Interviewer: How can a small helical binder grip a surface where greasy side chains lie among charged groups and exposed backbone? The target is an Lrp/AsnC family transcriptional regulator from Bacillota.

Its sequence is: MDILELLKQDARLTAQELAVMTGKTVEEVERVIKQYEQDKVIAGYSAVINWEKAKDDIVIAFIEIRVAPERDRGFEEIAKRIYSYKQVKTCYLMSGSFDIAAIVEGKDLKEVALFVTQKLSTISGVTSTSTHFVLKKYKENELVFEEEEKDQREAIVL

The starting minibinder is: RLSLAERRARLFRYAFRQFERRVRRGDLSAGELRILLENAPDLFAFADRVLPDPAEREYYAAILRRDEAELRRRLRRARRRAQ

Folding the sequences together gives this model.
């Protein structure tokens, strides 16, 4: 695996560990990673968080957005207005029955619903929205939130 | 479906396999031998960080110590031939 594939699996791998895996020097690995960051090949780093286990009841919604492109304001400009809101954590141009997918977070259902009606639905070029609340996250970025439990009491009760 | 700990242990085993494959090459230059010798302590540290079982850590450590000794012998030979 190359450096990008390894970091995709675990972004906390050290330059020392990556050097072992790739047969490169630590200095070369550090240089390559820095170049990827500068070139935006690596766009950023973040943790995949199970907010339910962190006891922070975050509400997540998947929003289907339909747009009518204007003469000088295509999908790109409308998308930029959408993803410029902090509440929008994800924004994709879609093929199929709707044009833009957005993932929105808020503290409760009302906050998310009001954000959609007051901020997203009012963007020039947005013709409709359809809100789908996420009831449970099973897997994200190759990480499973609810792992199959091994019986931790096996040595005691089993 | 893997815990974070098990994913890290698998990454260690991948790293170990890559290191062993490189050690087994007979055509390594002095520069390549030095890189492998520089990598070996980092592979020990990786095992210590991600493998919870002390017996498993010692299993890999024993192999790596043998590899280091062999790499040092090969490096000494490569340097003598360059003189």
């Amino acid at each position: 695996m190359d450096i990008l594939e390894l970091l995709k699996q675990d972004a906390r791998l050290t330059a020392q560990e990556l050097a072992v895996m790739t047969g490169k020097t630590v200095e070369e690995v550090e240089r390559v990673i820095k170049q990827y960051e500068q070139d935006k090949v690596i766009a950023g780093y973040s943790a995949v968080i199970n907010w339910e286990k962190a006891k922070d009841d975050i509400v997540i919604a998947f929003i289907e957005i339909r747009v009518a492109p204007e003469r000088d304001r295509g999908f790109e400009e409308i998308a930029k207005r959408i993803y410029s809101y902090k509440q929008v954590k994800t924004c994709y141009l879609m093929s199929g029955s709707f044009d833009i997918a957005a993932i929105v977070e808020g503290k409760d259902l009302k906050e998310v619903a009001l954000f959609v009606t007051q901020k997203l639905s009012t963007i020039s070029g947005v013709t409709s929205t359809s809100t789908h609340f996420v009831l449970k996250k099973y897997k994200e970025n190759e990480l499973v939130f609810e792992e199959e439990e091994k019986d931790q009491r096996e040595a005691i009760v089993l | 479906r893997l815990s974070l700990a098990e994913r890290r242990a698998r990454l260690f085993r991948y790293a170990f396999r890559q290191f062993e494959r490189r050690v087994r090459r007979g055509d390594l230059s002095a520069g390549e031998l030095r890189i492998l010798l520089e990598n070996a302590p980092d592979l020990f540290a990786f095992a210590d960080r991600v493998l919870p079982d002390p017996a498993e850590r010692e299993y890999y450590a024993a192999i790596l110590r043998r590899d280091e000794a062999e790499l040092r012998r090969r490096l000494r030979r490569a340097r003598r031939r360059a003189q």

Designer: It has to cover the nonpolar patches while giving polar groups partners to replace water. Every structure and outcome here is a computational prediction, not a measurement.

Interviewer: Each variant faces the incumbent, the best design so far. What does binder Arg22 to Lys, in the first helix, do?

Designer: It underperforms badly in silico. Arginine hydrogen-bonds to the backbone of target Val20, Met21 and Thr22 and rests against Thr22 and Gly23. With lysine, the binder cannot be reliably placed. Probably a single amine cannot replace the broad guanidinium group at this target helix end.

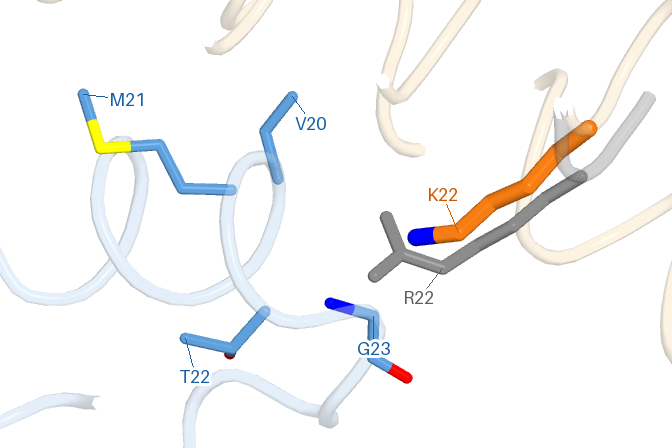
Arg22 to Lys, with the old side chain gray, the new one orange, and target Val20, Met21, Thr22 and Gly23 blue. Only one of the repeated predictions is pictured each time, with dashes for its possible hydrogen bonds; the description keeps to bonds found in a majority of the models.

Interviewer: And Gly31 to Arg, in the second helix?

Designer: That comes out ahead in the prediction and is kept. Neither residue holds a stable target contact, and binder Arg1 stops packing against target Glu148, so contacts don't explain the gain. Replacing flexible glycine may steady the helix.

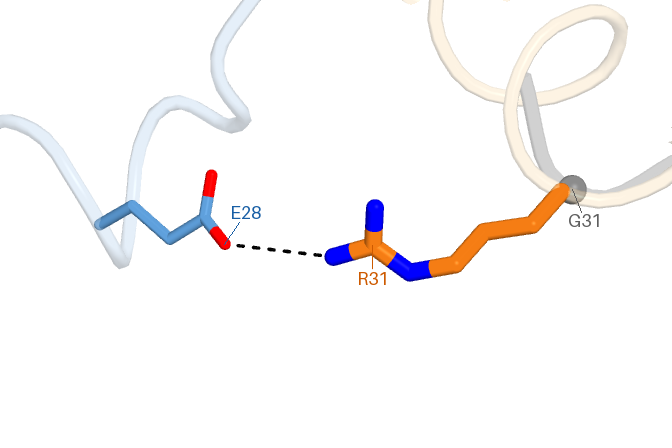
Gly31 to Arg, with target Glu28.

Interviewer: What about Asn39 to Val, along the same helix?

Designer: It falls far behind in the prediction. Both residues touch target Val20, but binder Arg22 loses its hydrogen bonds to target Met21 and Thr22 and its contact with Gly23. Branched valine may shift how the helices sit.

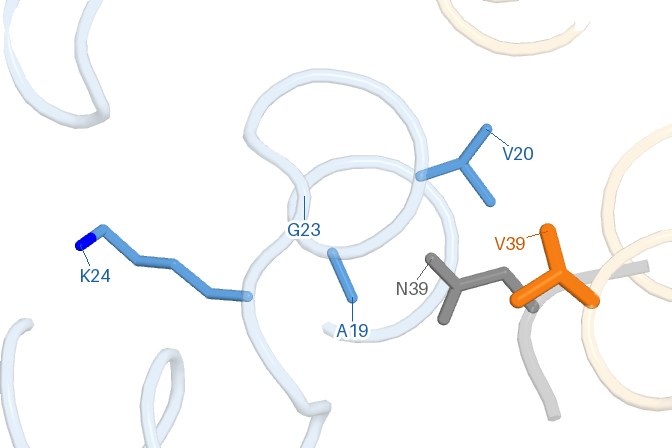
Asn39 to Val, with target Ala19, Val20, Gly23 and Lys24.

Interviewer: How does Arg8 to Lys fare, in the first helix?

Designer: It is computed to be unfavorable. The salt bridge to target Asp10 dwindles to a glancing contact, and binder Arg7 loses its hydrogen bond to the backbone of target Gln9. Positive charge alone seems insufficient without arginine's reach and shape.

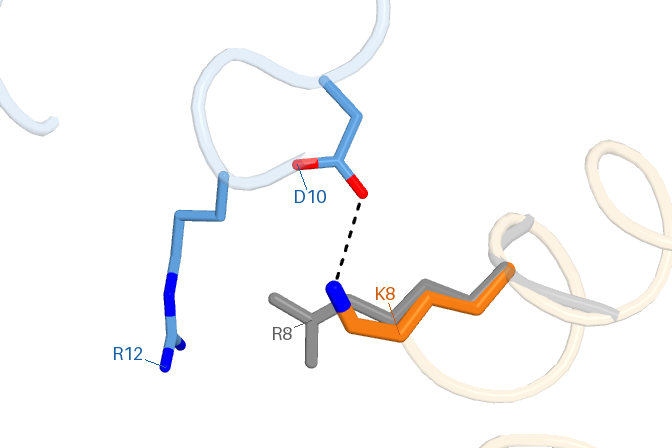
Arg8 to Lys, with target Asp10 and Arg12.

Interviewer: And Arg22 to Lys with Arg31 now present?

Designer: Again it underperforms by a wide margin in silico. Lysine only grazes target Val20, Thr22 and Gly23, and the backbone hydrogen bonds disappear. New contacts from binder Arg7 to target Gln9 and Glu142 do not compensate.

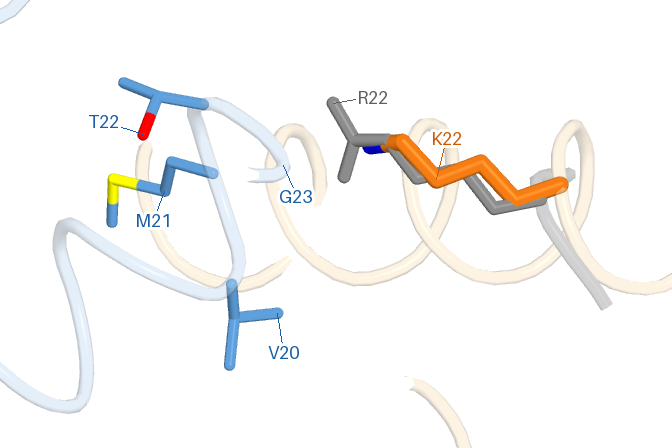
Arg22 to Lys, with target Val20, Met21, Thr22 and Gly23.

Interviewer: What happens with Asn39 to His?

Designer: This variant outperforms the incumbent in silico and replaces it. Where asparagine meets only target Val20, histidine also lies against Ala19 and Gly23 and hydrogen-bonds to the Lys24 backbone. A flat, polar ring seems to suit this helix end, offering reach and bonding that valine lacks.

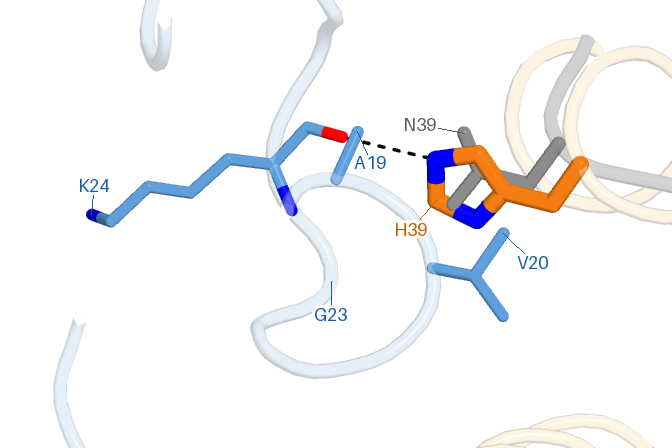
Asn39 to His, with target Ala19, Val20, Gly23 and Lys24.

Interviewer: And Pro41 to Val, in the second helix?

Designer: It comes out behind in the prediction. Neither residue consistently touches the target, yet binder Phe46 loses contact with target Leu13. Proline may shape the helix in a way that positions that ring.

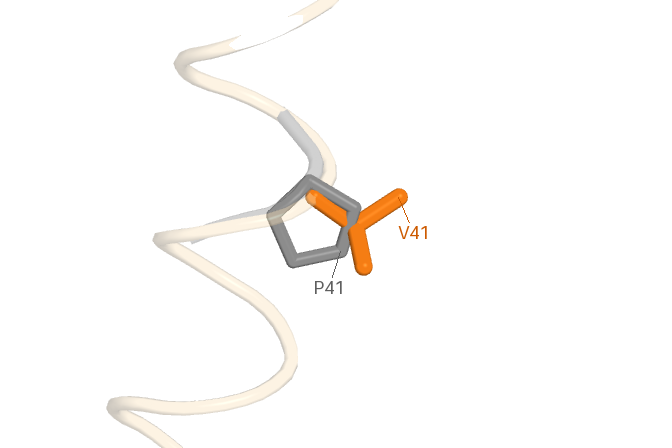
Pro41 to Val, with no target residue near enough to draw.

Interviewer: What about Tyr14 to Phe, Ala15 to Met and Ile35 to His together?

Designer: The combination is computed to be strongly unfavorable, with no dependable binding arrangement. In the incumbent's first helix, Tyr14 hydrogen-bonds to the backbone of target Met1 and contacts Met1, Leu6 and Met21, while binder Ala15 also meets Met21. Ile35, on the second helix, touches target Thr25. A missing hydroxyl, crowding or added polarity could each be responsible.

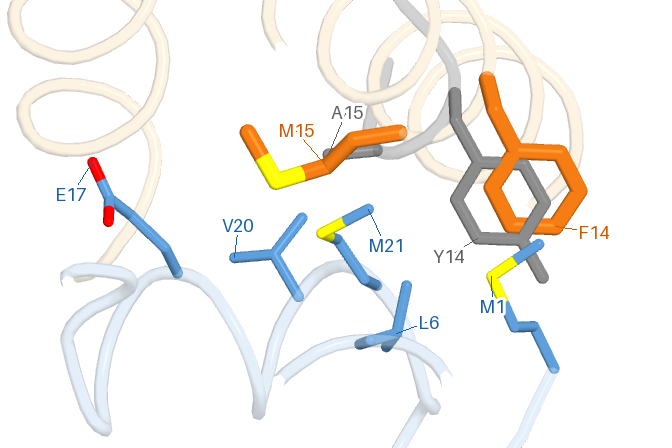
Tyr14 to Phe and Ala15 to Met, with target Met1, Leu6, Glu17, Val20 and Met21.

Interviewer: And Ser3 to Thr, in the binder's opening loop?

Designer: The prediction is essentially unchanged, so serine stays. It only brushes target Glu147, and threonine makes no lasting contact, suggesting little is at stake.

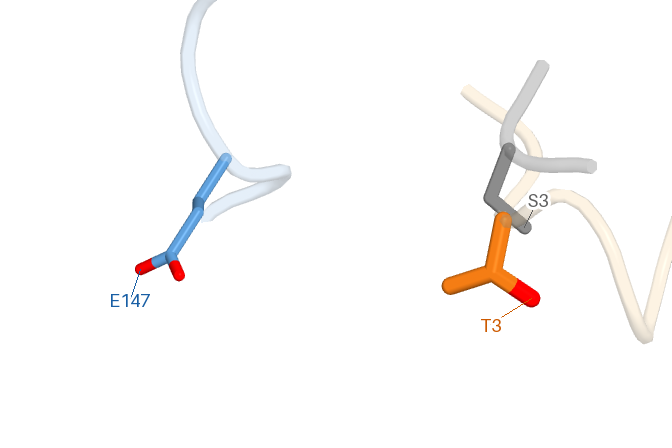
Ser3 to Thr, with target Glu147.

Interviewer: What does Leu43 to Ala do, in the second helix?

Designer: It underperforms in silico. Both side chains contact target Val20, though alanine presumably covers less of that nonpolar surface.

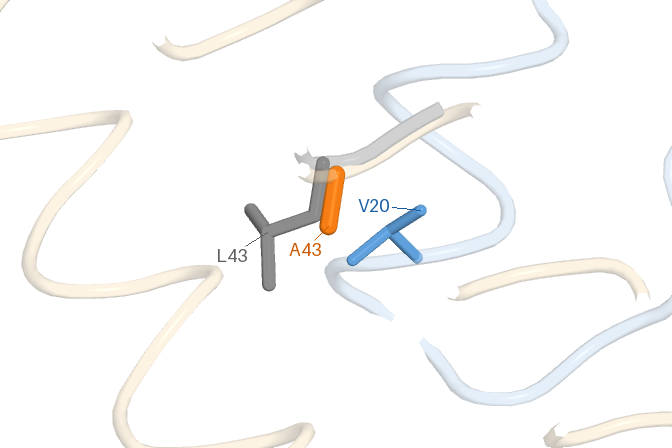
Leu43 to Ala, with target Val20.

Interviewer: How about combining Leu11 to Met, Tyr14 to Val and Asp42 to His?

Designer: That variant comes out behind in the prediction. Position 11, in the first helix, trades target Leu13 for Met21. Binder Val14 still touches target Met1 and Met21 but lacks tyrosine's hydrogen bond and Leu6 contact. Position 42, in the second helix, stays against target Gln16. Elsewhere, binder Arg22 loses its bond to target Thr22, and binder Phe46 leaves target Met21. Losing tyrosine is a plausible cause, but is not isolated.

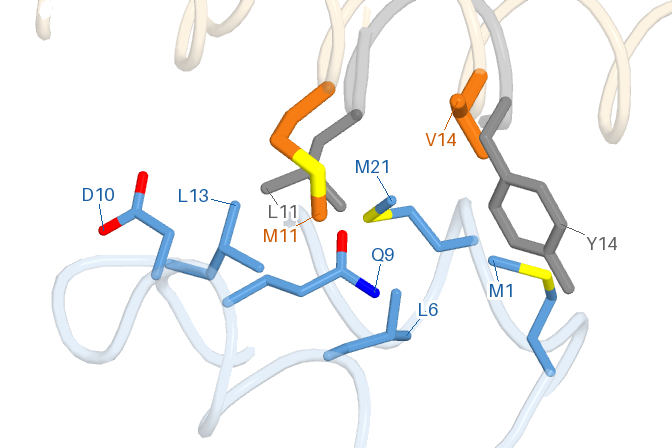
Leu11 to Met and Tyr14 to Val, with target Met1, Leu6, Leu13 and Met21 among the residues drawn.

Interviewer: And Asp42 to His alone?

Designer: It is about level in silico and is not adopted. Either residue lies against target Gln16, so the negative charge appears dispensable. This points toward the other mutations in the previous variant as the source of its setback.

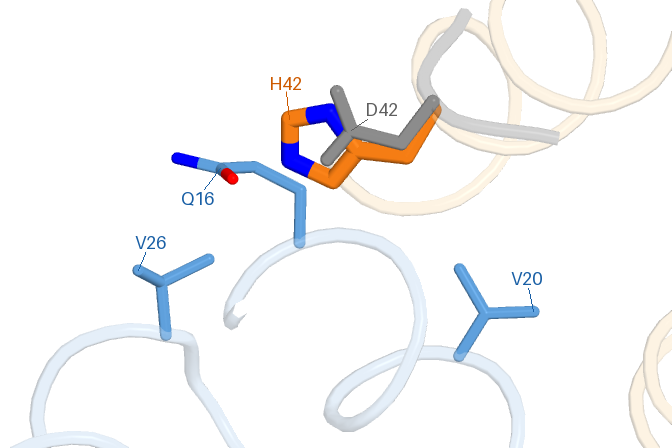
Asp42 to His, with target Gln16, Val20 and Val26.

Interviewer: What about Arg1 to His, Asp42 to His and Leu43 to Ala together?

Designer: They come out ahead in the prediction, and all are carried forward. In the opening loop, Arg1 only skims target Val144 and Glu148, whereas His1 settles against Val144. Binder His42 keeps target Gln16, and Ala43 hardly reaches target Val20. Separately, His42 is neutral and Ala43 unfavorable, so His1 is a tempting explanation, but it is never tested alone and the mutations may interact.

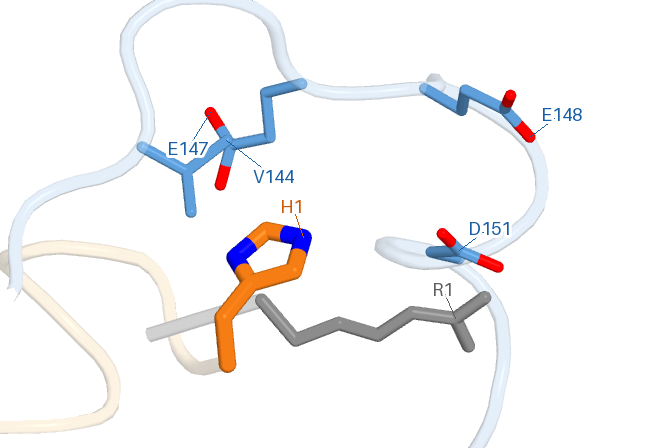
Arg1 to His, with target Val144, Glu147, Glu148 and Asp151.

Interviewer: How does Ala15 to Val fare?

Designer: It is computed to be highly unfavorable. Valine reaches target Val20 as well as Met21, and binder Arg8 gains packing against target Asp10. However, binder Tyr14 loses its bond to target Met1 and its contact with Met21, while binder Leu11 leaves target Gln9. The added bulk probably pries its neighbors away.

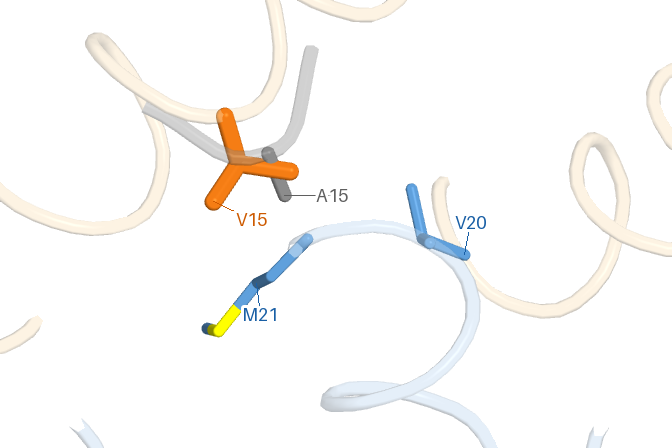
Ala15 to Val, with target Val20 and Met21.

Interviewer: And His42 to Tyr?

Designer: The prediction is roughly a tie, so histidine remains. Tyrosine keeps target Gln16 and adds Val20 and Val26, but the broader contact brings no evident benefit.

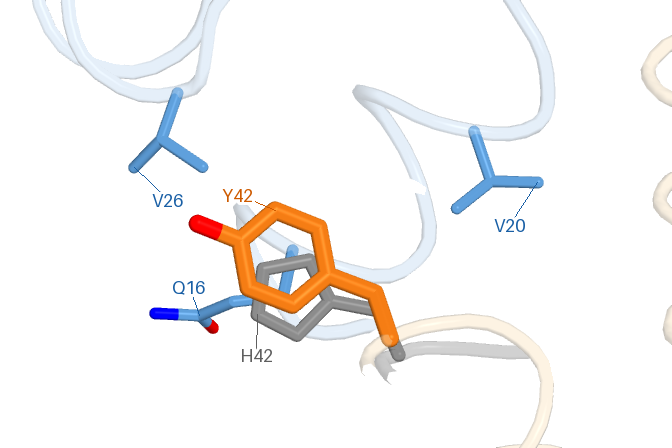
His42 to Tyr, with target Gln16, Val20 and Val26.

Interviewer: What about His42 to Leu?

Designer: It makes no appreciable difference in silico, and the incumbent stands. Leucine adds target Val20 to the Gln16 contact. This position seems to tolerate charged, aromatic and aliphatic side chains alike.

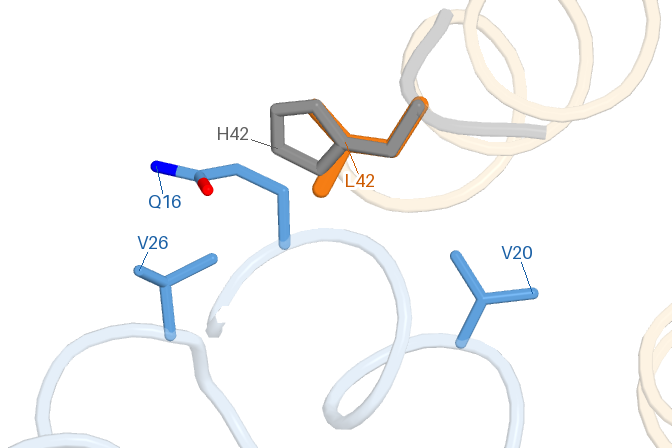
His42 to Leu, with target Gln16, Val20 and Val26.

Interviewer: Which design is best overall?

Designer: The one carrying Arg1 to His, Gly31 to Arg, Asn39 to His, Asp42 to His and Leu43 to Ala. It far outperforms the start in silico, with a confidently predicted interface.

Its sequence is: HLSLAERRARLFRYAFRQFERRVRRGDLSARELRILLEHAPHAFAFADRVLPDPAEREYYAAILRRDEAELRRRLRRARRRAQ

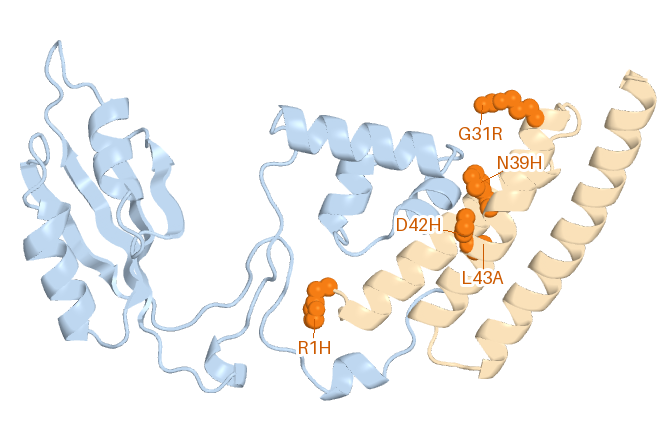
The final complex, with the target pale blue, the binder pale orange and the side chains that differ from the start as orange spheres.

Interviewer: So what does this target want from a binder?

Designer: The predictions favor hydrogen bonds to its exposed backbone around a nonpolar center. On the binder, that means arginine at 22 and histidine at 39 for the target stretch from Val20 to Lys24, with Tyr14 and Arg7 bonding to target Met1 and Gln9. Binder Leu11 and Phe46 cover target Leu13 and Met21, while binder Arg8 and Arg49 pair with target Asp10 and Glu17. Away from the contacts, they favor arginine over glycine at 31 and proline over valine at 41, and position 42 is permissive. They disfavor lysine at 8 or 22, valine at 39, extra bulk at 15, and trimming Leu43 on its own.